# Substitutions in an antibody Fv against acyl carrier protein

The target was acyl carrier protein: MRPEELIAKVFGVDPHAVDDATSNTNLPEWDSLGHVTLIMEIESTYGVSLSAEDALAMTDVGSIKRVLELRGARW

The starting Fv, numbered sequentially along each chain, was: VH: EVQLEESGPELVRPGTSVKISCKASGYTSKWDITGWVKQRPGHGFEWIGDILPVIGEVTNNEKFRGKAILTADTSSSTAYMQLSSLTSEDSAVYFCARLVGHLFMEEYWGQGTSVTVSS VL: DIVLTQAAFSNPVTLGASASISCRSSKSLQSGRRRVRYYWYLQKPGQSPQLLIYQGTNRNSGAPDRFSGSGSGTDFTLRISRVEAEDVGVYYCAQSHGRDYTFGGGTKLEIK

Predicted structure:
Amino acid sequence: MRPEELIAKVFGVDPHAVDDATSNTNLPEWDSLGHVTLIMEIESTYGVSLSAEDALAMTDVGSIKRVLELRGARW
Amino acid sequence: EVQLEESGPELVRPGTSVKISCKASGYTSKWDITGWVKQRPGHGFEWIGDILPVIGEVTNNEKFRGKAILTADTSSSTAYMQLSSLTSEDSAVYFCARLVGHLFMEEYWGQGTSVTVSS
Amino acid sequence: DIVLTQAAFSNPVTLGASASISCRSSKSLQSGRRRVRYYWYLQKPGQSPQLLIYQGTNRNSGAPDRFSGSGSGTDFTLRISRVEAEDVGVYYCAQSHGRDYTFGGGTKLEIK
């Protein structure tokens, strides 16, 4: 599953409207509880373990992809 | 399955503080949020706030800003709520609840901690 | 601020009959593209609350299948088919919007 599709699923938005710049500051559905939900869904979907530093760095789709690549995830 | 155990009942004097603990056991996630709720007879439930320990993020109901301080110790899987400047209005049962995720919210509740503020 | 309103008492029901508990929100819980986050809880005498229904219609794994949630906009209903003695307690609706949680005043289920 591509990160764009996962984010769209978590926040209930059109996956075609999600790009690398989609962020917790420009997507209103991406609030504090949504962020925690997204972190947990990322761990489950890609089989990775995220640190507190990873979670704080993952503020947009691009940074999520960067963290996932560093953790060895593929999509 | 998660089990939450709160600290025992408190009988305290006005103007003092009390610190309630909520220890989780069983299967837990570092992303779990611990929320706190106040229940008084005739007043239903009031949400106090919650804490996400792994990031250190706390959200309080504005009504409880300055009244309730939420902290956590991740190494012992224990969340804390300190209530300050106690008055008779703070006499209540306080519940902790562990909240897991937004899409498939599962909740586990502590047994409740009775706080009685007596003159 | 969102206010959830419930009647303090249900109409008394006989064992095995159906009961309905209503909750009204002061604002629609379906706003724009945001997901609806409302819940039903049961608090039995002397116990902590237990989650029955989450996100409107989803039954929690520990809730009997005779509990169902329905509604939209501002009006929400918990239906209990085949009421049992163990269903006695106070039923609360609740909602979350972001990290702001609000509870209804509770409805006591009475069995005649």
């Amino acid at each position: 599953m591509r990160p764009e599709e996962l984010i769209a699923k978590v926040f209930g938005v059109d996956p075609h409207a999600v790009d690398d710049a989609t962020s917790n500051t420009n997507l209103p559905e991406w609030d504090s509880l949504g962020h925690v939900t997204l972190i947990m869904e990322i761990e489950s979907t890609y089989g990775v373990s995220l640190s507190a530093e990873d979670a704080l760095a993952m503020t947009d789709v691009g940074s999520i992809k960067r963290v996932l690549e560093l953790r060895g995830a593929r999509w | 399955e998660v089990q939450l155990e709160e600290s025992g009942p408190e009988l305290v004097r006005p103007g003092t503080s009390v610190k309630i603990s909520c220890k989780a056991s069983g299967y837990t996630s570092k992303w779990d949020i611990t929320g706190w709720v106040k229940q008084r007879p005739g007043h239903g439930f009031e949400w106090i706030g919650d804490i996400l320990p792994v990031i250190g993020e706390v959200t309080n109901n504005e009504k409880f800003r300055g009244k309730a301080i939420l902290t956590a110790d991740t190494s012992s899987s224990t969340a804390y709520m300190q209530l300050s400047s106690l008055t008779s209005e703070d006499s209540a049962v306080y519940f902790c609840a562990r909240l897991v995720g937004h899409l498939f919210m599962e909740e586990y509740w502590g047994q409740g901690t009775s706080v009685t503020v007596s003159s | 601020d969102i206010v959830l309103t419930q009647a303090a008492f249900s109409n008394p029901v006989t064992l095995g009959a159906s009961a309905s508990i209503s909750c009204r929100s002061s604002k629609s819980l379906q706003s724009g593209r945001r997901r609806v986050r409302y819940y039903w809880y049961l608090q039995k005498p002397g116990q902590s609350p237990q989650l029955l229904i989450y996100q409107g219609t989803n039954r929690n794994s520990g809730a009997p299948d005779r509990f169902s949630g329905s509604g939209s906009g501002t009006d929400f209903t918990l239906r209990i088919s085949r009421v049992e003695a163990e269903d006695v307690g106070v039923y609360y609706c609740a909602q979350s919007h972001g990290r702001d949680y609000t509870f209804g005043g509770g409805t006591k289920l009475e069995i005649k």

Every structure and effect reported here came from computational prediction rather than measurement.

## Variant 1: VH E57F and VL R99G

In the starting design, the first reference, VH E57 hydrogen-bonded to target S32 and VL R99 lay against the same serine. Replacing both left predicted binding essentially unchanged, and neither substitution was kept. VH F57 found no stable partner, VL G99 grazed target D31, and VL R37 formed a salt bridge to that aspartate, possibly offsetting the losses.

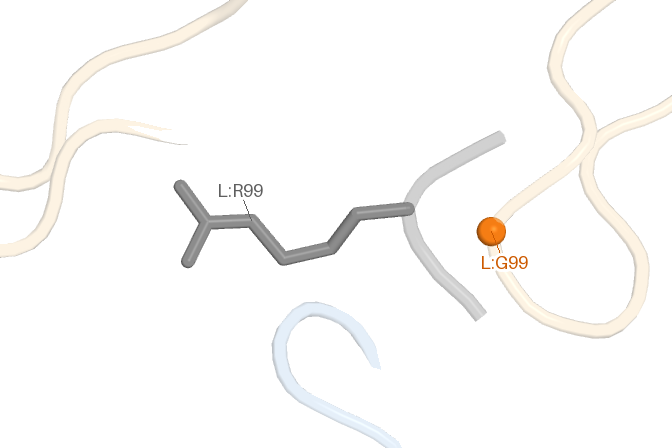
VL R99G is shown with the old binder overlaid on the new pose, the old side chain gray and the new orange; target residues, blue elsewhere, are too distant to appear. Here and below, any dashes link polar atoms that lie close in one sampled model; the discussion ignores those that don't recur across predictions.

## Variant 2: VH W31L and VL S31R

VH W31, in CDR-H1, contacted target I39, M40, E43, L50 and A55 and hydrogen-bonded to the glutamate, while VL S31 had no consistent contact. The pair was predicted to impair binding and was dropped. No reliable pose emerged. Leucine may have covered this largely hydrophobic patch poorly, although its effect was not isolated.

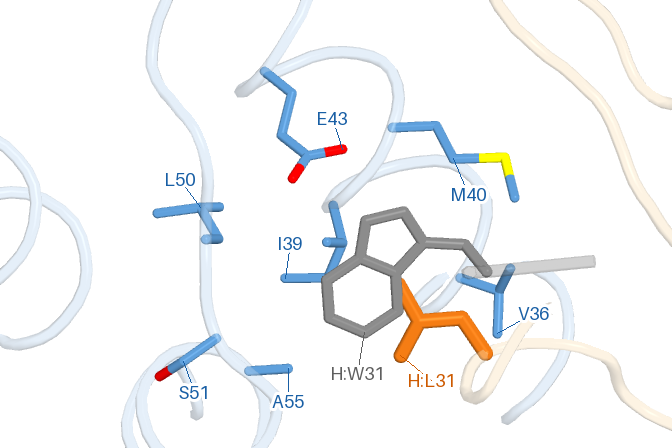
VH W31L is shown with target I39, M40, E43, L50 and A55.

## Variant 3: VH S29K and K30S

VH S29 had no regular partner, whereas VH K30 hydrogen-bonded to the backbone of target L50. Predicted affinity fell when both were replaced, so the reference stood. The complex could not be modelled confidently, leaving the cause unresolved.

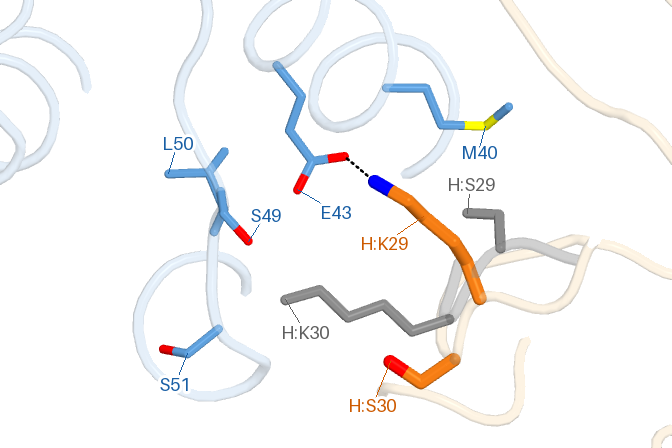
VH S29K and K30S appear beside target M40, E43, S49, L50 and S51.

## Variant 4: VH W31K

Only the tryptophan covering the patch around target I39 and M40 was changed. This variant was expected to be a weaker binder and was discarded. Its placement was uncertain, but a flexible, charged lysine was probably a poor substitute for a broad ring, even with acidic target E43 nearby.

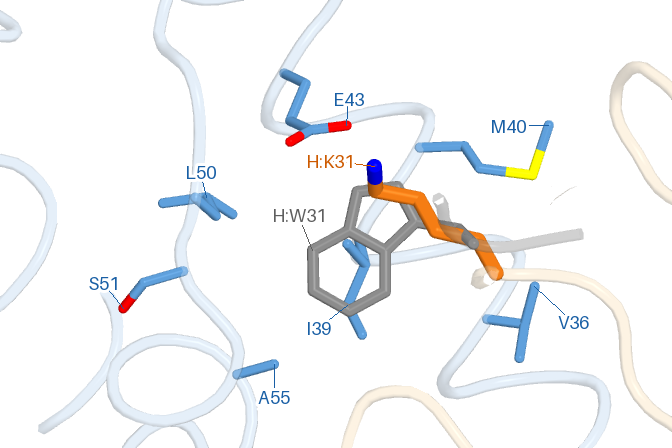
VH W31K is drawn with target V36, I39, M40, E43 and L50.

## Variant 5: VH I55L and VL G98P

VH I55, in CDR-H2, rested on target L56, and VL G98, in CDR-L3, brushed target D31 and L33. The modelled interface improved, and this variant became the reference.

The pose shifted, bringing VH L55 against target H35 and V36. VH W31 gained contact with that valine as VH I33 lost it, while VL P98 kept the glycine's light contacts. Leucine's different branching may have fitted the helical surface better, or proline may have stiffened its loop; the two were not separated.

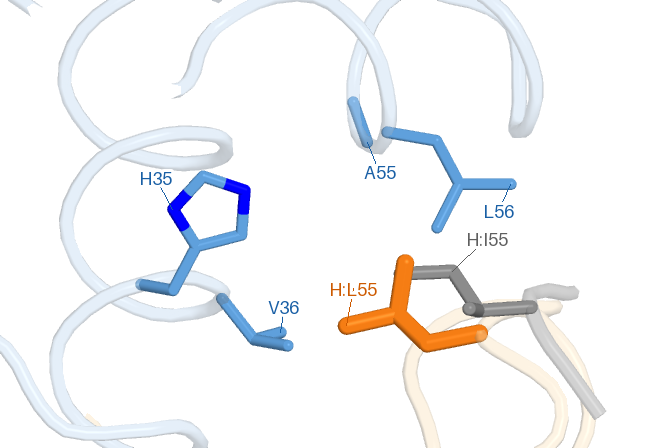
VH I55L is shown among target H35, V36, A55 and L56.

## Variant 6: VH L52H and H102N

VH L52 touched target V36, and VH H102, in CDR-H3, lay against target E41 and hydrogen-bonded to it. Predicted binding was much weaker, and the pair was rejected. No dependable pose was obtained. A polar ring beside the valine and disruption of the glutamate contact were both plausible causes.

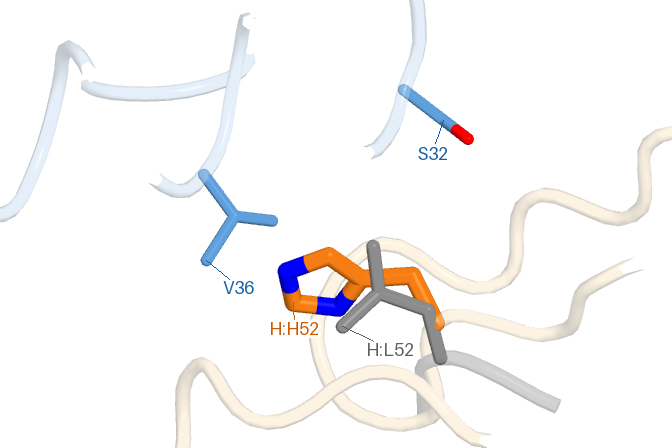
VH L52H appears with target S32 and V36.

## Variant 7: VH L55Y and VL R34N

VH L55 sat against target H35 and V36, while VL R34 only skimmed target E29 and D31. Together the substitutions lowered predicted affinity and were not retained. The binding geometry was unresolved; tyrosine may have been too bulky for the leucine's site, but the VL change could also have contributed.

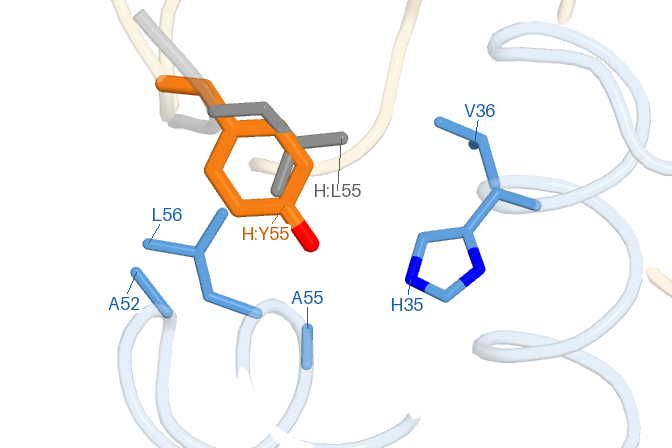
VH L55Y is drawn with target H35, V36, A52, A55 and L56.

## Variant 8: VH W31Y

In this reference, VH W31 covered target V36, I39, M40 and A55. With tyrosine, predicted affinity fell sharply, so tryptophan stayed. No trustworthy pose was found, suggesting that the smaller ring could not anchor the interface as it then stood.

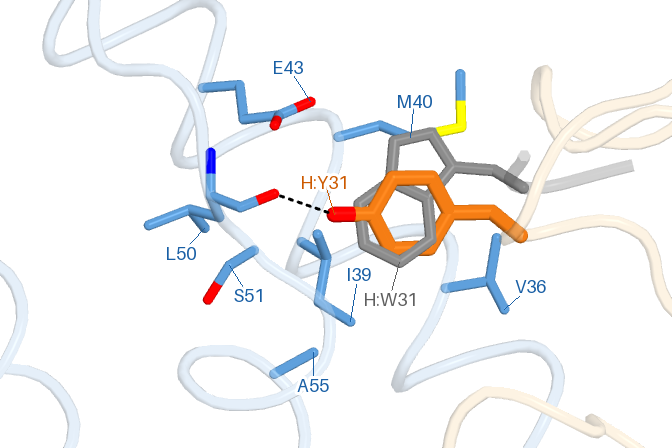
VH W31Y is shown beside target V36, I39, M40, E43 and A55.

## Variant 9: VL R34S

VL R34, in CDR-L1, made only glancing contact with target E29 and D31. Serine made little difference to predicted binding and was not adopted. It had no persistent contact, and VH H102 lost its hydrogen bond to target E41, implying that neither the arginine nor that bond contributed much.

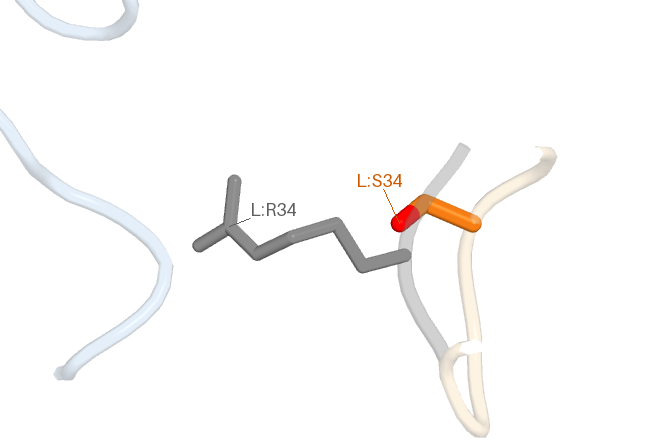
VL R34S is shown with the old binder overlaid on the new pose and no target residue near enough to draw.

## Variant 10: VH L52I and E57F

Within CDR-H2, VH L52 contacted target V36 and VH E57 hydrogen-bonded to target S32. The pair was predicted to improve binding, and both substitutions were carried forward.

In a shifted pose, VH I52 reached target S32, H35 and V36, and VH F57 spread across target N24, D31, S32 and H35. VH W31 and L55 took over contact with target A52 from VH V54, VH I33 replaced VH L55 on target V36, and VH H102 lost its bond to target E41.

Exchanging a carboxylate for a ring near acidic target D31 plausibly added packing and eased repulsion. However, VH E57F had brought no net gain in variant 1, so any benefit probably depended on the surrounding residues.

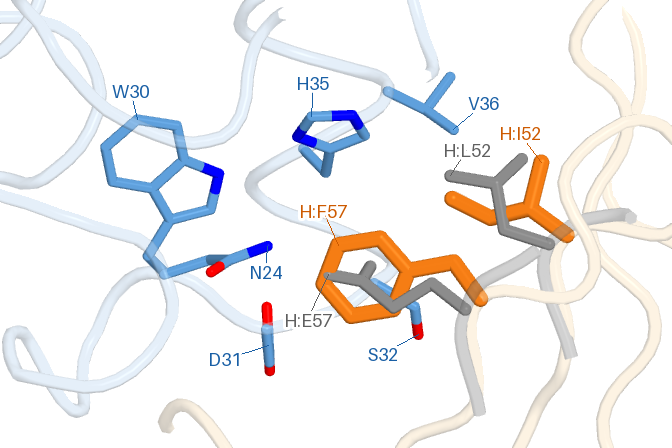
VH L52I and E57F appear with target N24, W30, D31, S32, H35 and V36, with the old binder overlaid on the new pose.

## Variant 11: VL R33K

VL R33 leaned on target V13 and D14. Predicted affinity was about the same with lysine, and the reference was unchanged. VL K33 made no lasting contact, so this peripheral interaction appeared dispensable.

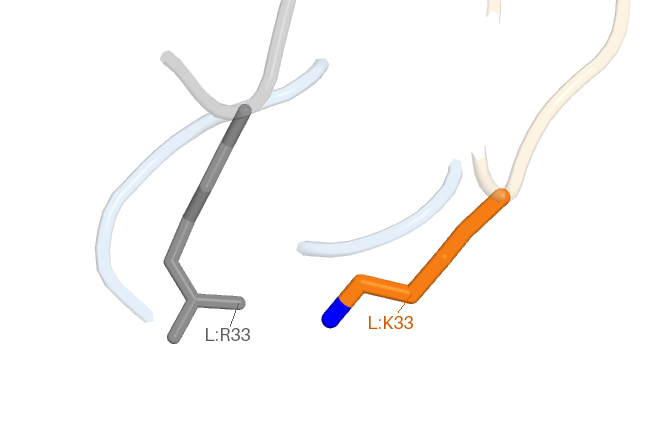
VL R33K is drawn with the old binder superimposed on the new pose and no target residue within range.

## Variant 12: VH W31Y

VH W31 now contacted target V36, I39, M40, A52 and A55 and hydrogen-bonded to target E43. The tyrosine variant was expected to be a stronger binder and became the reference.

VH Y31 lay against target V36, I39, M40 and E43 and preserved the hydrogen bond, while VH L55 lost contact with target L56. The same substitution had been strongly unfavorable in variant 8. The intervening CDR-H2 changes and shift in pose probably positioned the smaller ring to serve both the hydrophobic patch and the glutamate.

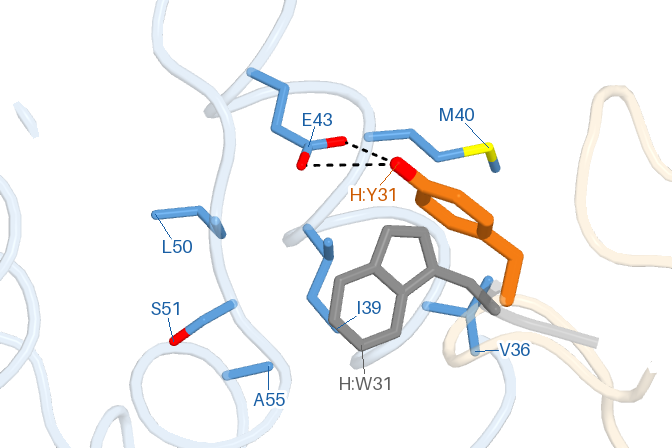
VH W31Y is shown with target V36, I39, M40, E43 and A55.

## Variant 13: VL R35I and R99G

VL R35 had no stable contact in this reference. VL R99 touched target P28 and D31, hydrogen-bonded to the backbone of target P28 and W30, and bonded through its own backbone to target D31. The modelled interface deteriorated, so both arginines were kept.

Neither new residue engaged the target, and VH F104 left target V36, although VL R37 gained a salt bridge and VL P98 a contact with target D31. Loss of the VL R99 hydrogen bonds, which the starting design lacked, was the likelier cause but was not isolated.

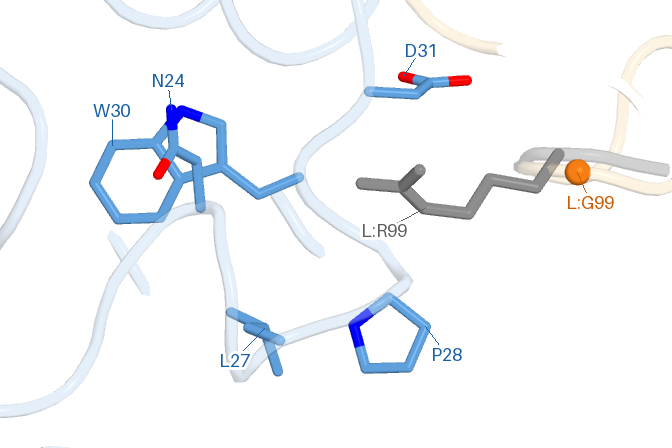
VL R99G appears beside target N24, L27, P28, W30 and D31.

## Variant 14: VH K30I

VH K30 formed a salt bridge with target E43, lay against target L50 and hydrogen-bonded to its backbone. Predicted affinity rose with isoleucine, which was retained.

VH I30 settled on target A52, and VH L55 regained target L56. VH Y31 and F104 lost target V36, and the latter also lost target L33. Nonpolar packing may have outweighed the lysine's polar bonds, which must compete with water.

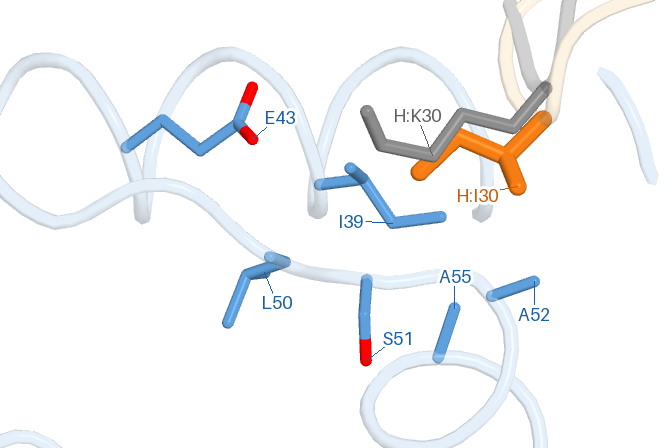
VH K30I is drawn with target E43, L50, S51 and A52.

## Variant 15: VH I33Y and VL R33K

VH I33 contacted target S32, L33 and V36, while VL R33 no longer had a regular partner. The pair was predicted to impair binding severely and was dropped.

VH Y33 kept the same neighbors and VL K33 grazed target A8, K9 and G12, but the pose moved. VH Y31 left target M40 and E43, bonding instead to target H35 and the backbone of target A55. Since VL R33K had been neutral earlier, the bulk of VH Y33 probably displaced the interface.

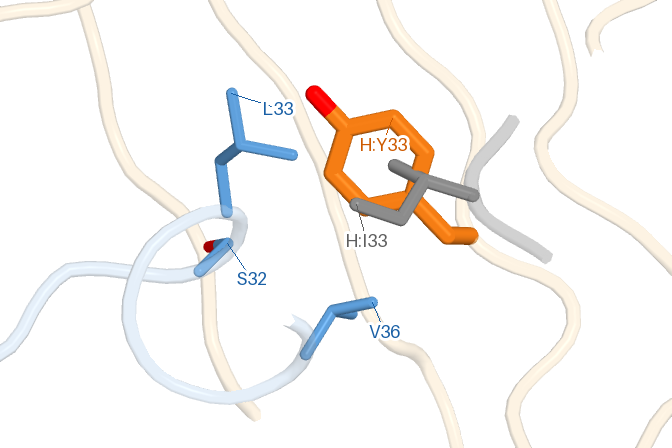
VH I33Y is shown with target S32, L33 and V36.

## Variant 16: VH F57S

VH F57 spanned target N24, W30, D31, S32 and H35. Serine gave far weaker predicted binding and was rejected. It held no stable contact, and VH T59 also lost its packing against target D31. The large ring apparently supplied coverage that a small polar side chain could not.

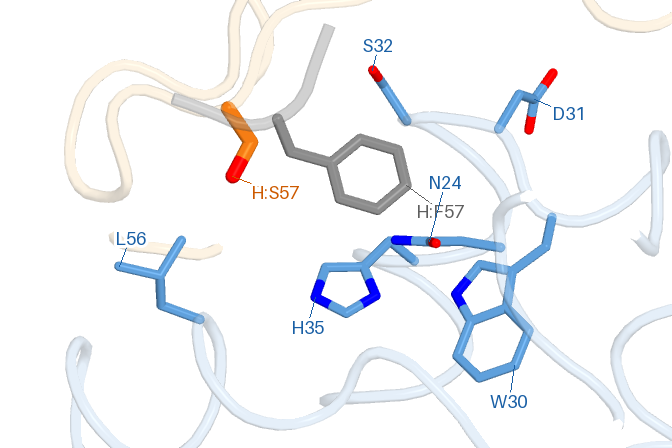
VH F57S appears among target N24, W30, D31, S32 and H35.

## Variant 17: VH D50M

VH D50 hydrogen-bonded to target S32. With methionine the modelled interface deteriorated greatly, and aspartate was kept.

VH M50 touched target L33 instead. Some packing was gained elsewhere, but VH Y31, I33 and I52 lost packing against target E43, S32 and H35, respectively. The aspartate's hydrogen bond probably helped align the interface in a way that extra nonpolar contact could not.

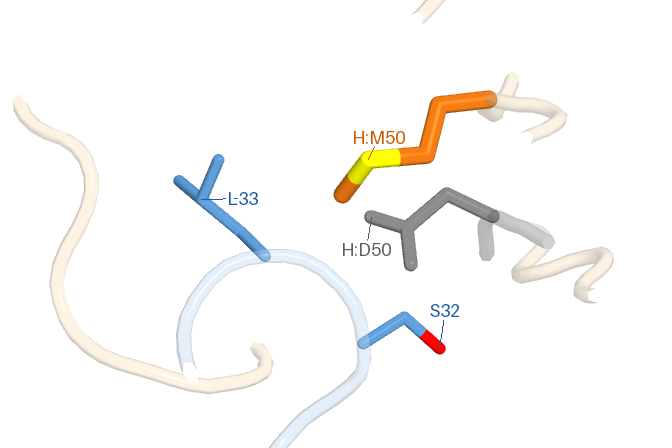
VH D50M is drawn with target S32 and L33.

## Final design and target preferences

Variant 14 was the best overall, with far stronger predicted binding than the start and a confidently modelled interface. It carried VH K30I, W31Y, L52I, I55L and E57F, together with VL G98P.

Its sequence was: VH: EVQLEESGPELVRPGTSVKISCKASGYTSIYDITGWVKQRPGHGFEWIGDIIPVLGFVTNNEKFRGKAILTADTSSSTAYMQLSSLTSEDSAVYFCARLVGHLFMEEYWGQGTSVTVSS VL: DIVLTQAAFSNPVTLGASASISCRSSKSLQSGRRRVRYYWYLQKPGQSPQLLIYQGTNRNSGAPDRFSGSGSGTDFTLRISRVEAEDVGVYYCAQSHPRDYTFGGGTKLEIK

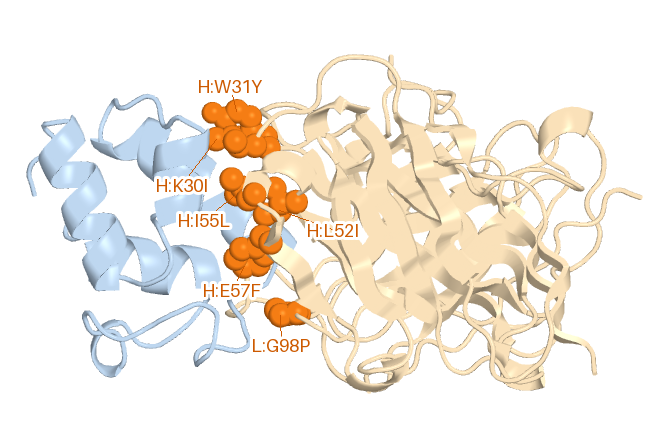
The final complex is shown with the target pale blue, the binder pale orange and the side chains that differ from the start as orange spheres.

The predictions favored an interface carried mainly by CDR-H1 and CDR-H2, with two aromatic anchors. VH 31 suited a hydrogen-bonding ring over target I39, M40 and E43, with tyrosine preferred to tryptophan only after VH L52I and E57F. VH 57 suited phenylalanine across target N24, W30, D31, S32 and H35. Medium-sized aliphatic residues filled in around them: isoleucines at VH 33 and 52 near target V36, VH I30 on target A52, and VH L55 on target A55 and L56.

The predictions also favored keeping the polar contacts of VH D50 with target S32, which VH T59 bonded as well, and probably those of VL R99 with the backbone of target N24, P28 and W30. They argued against nonaromatic residues at VH 31, serine at VH 57, methionine at VH 50 and, less certainly, bulky rings at VH 33 or 55 and histidine at VH 52. Single substitutions in CDR-L1 offered no predicted gain.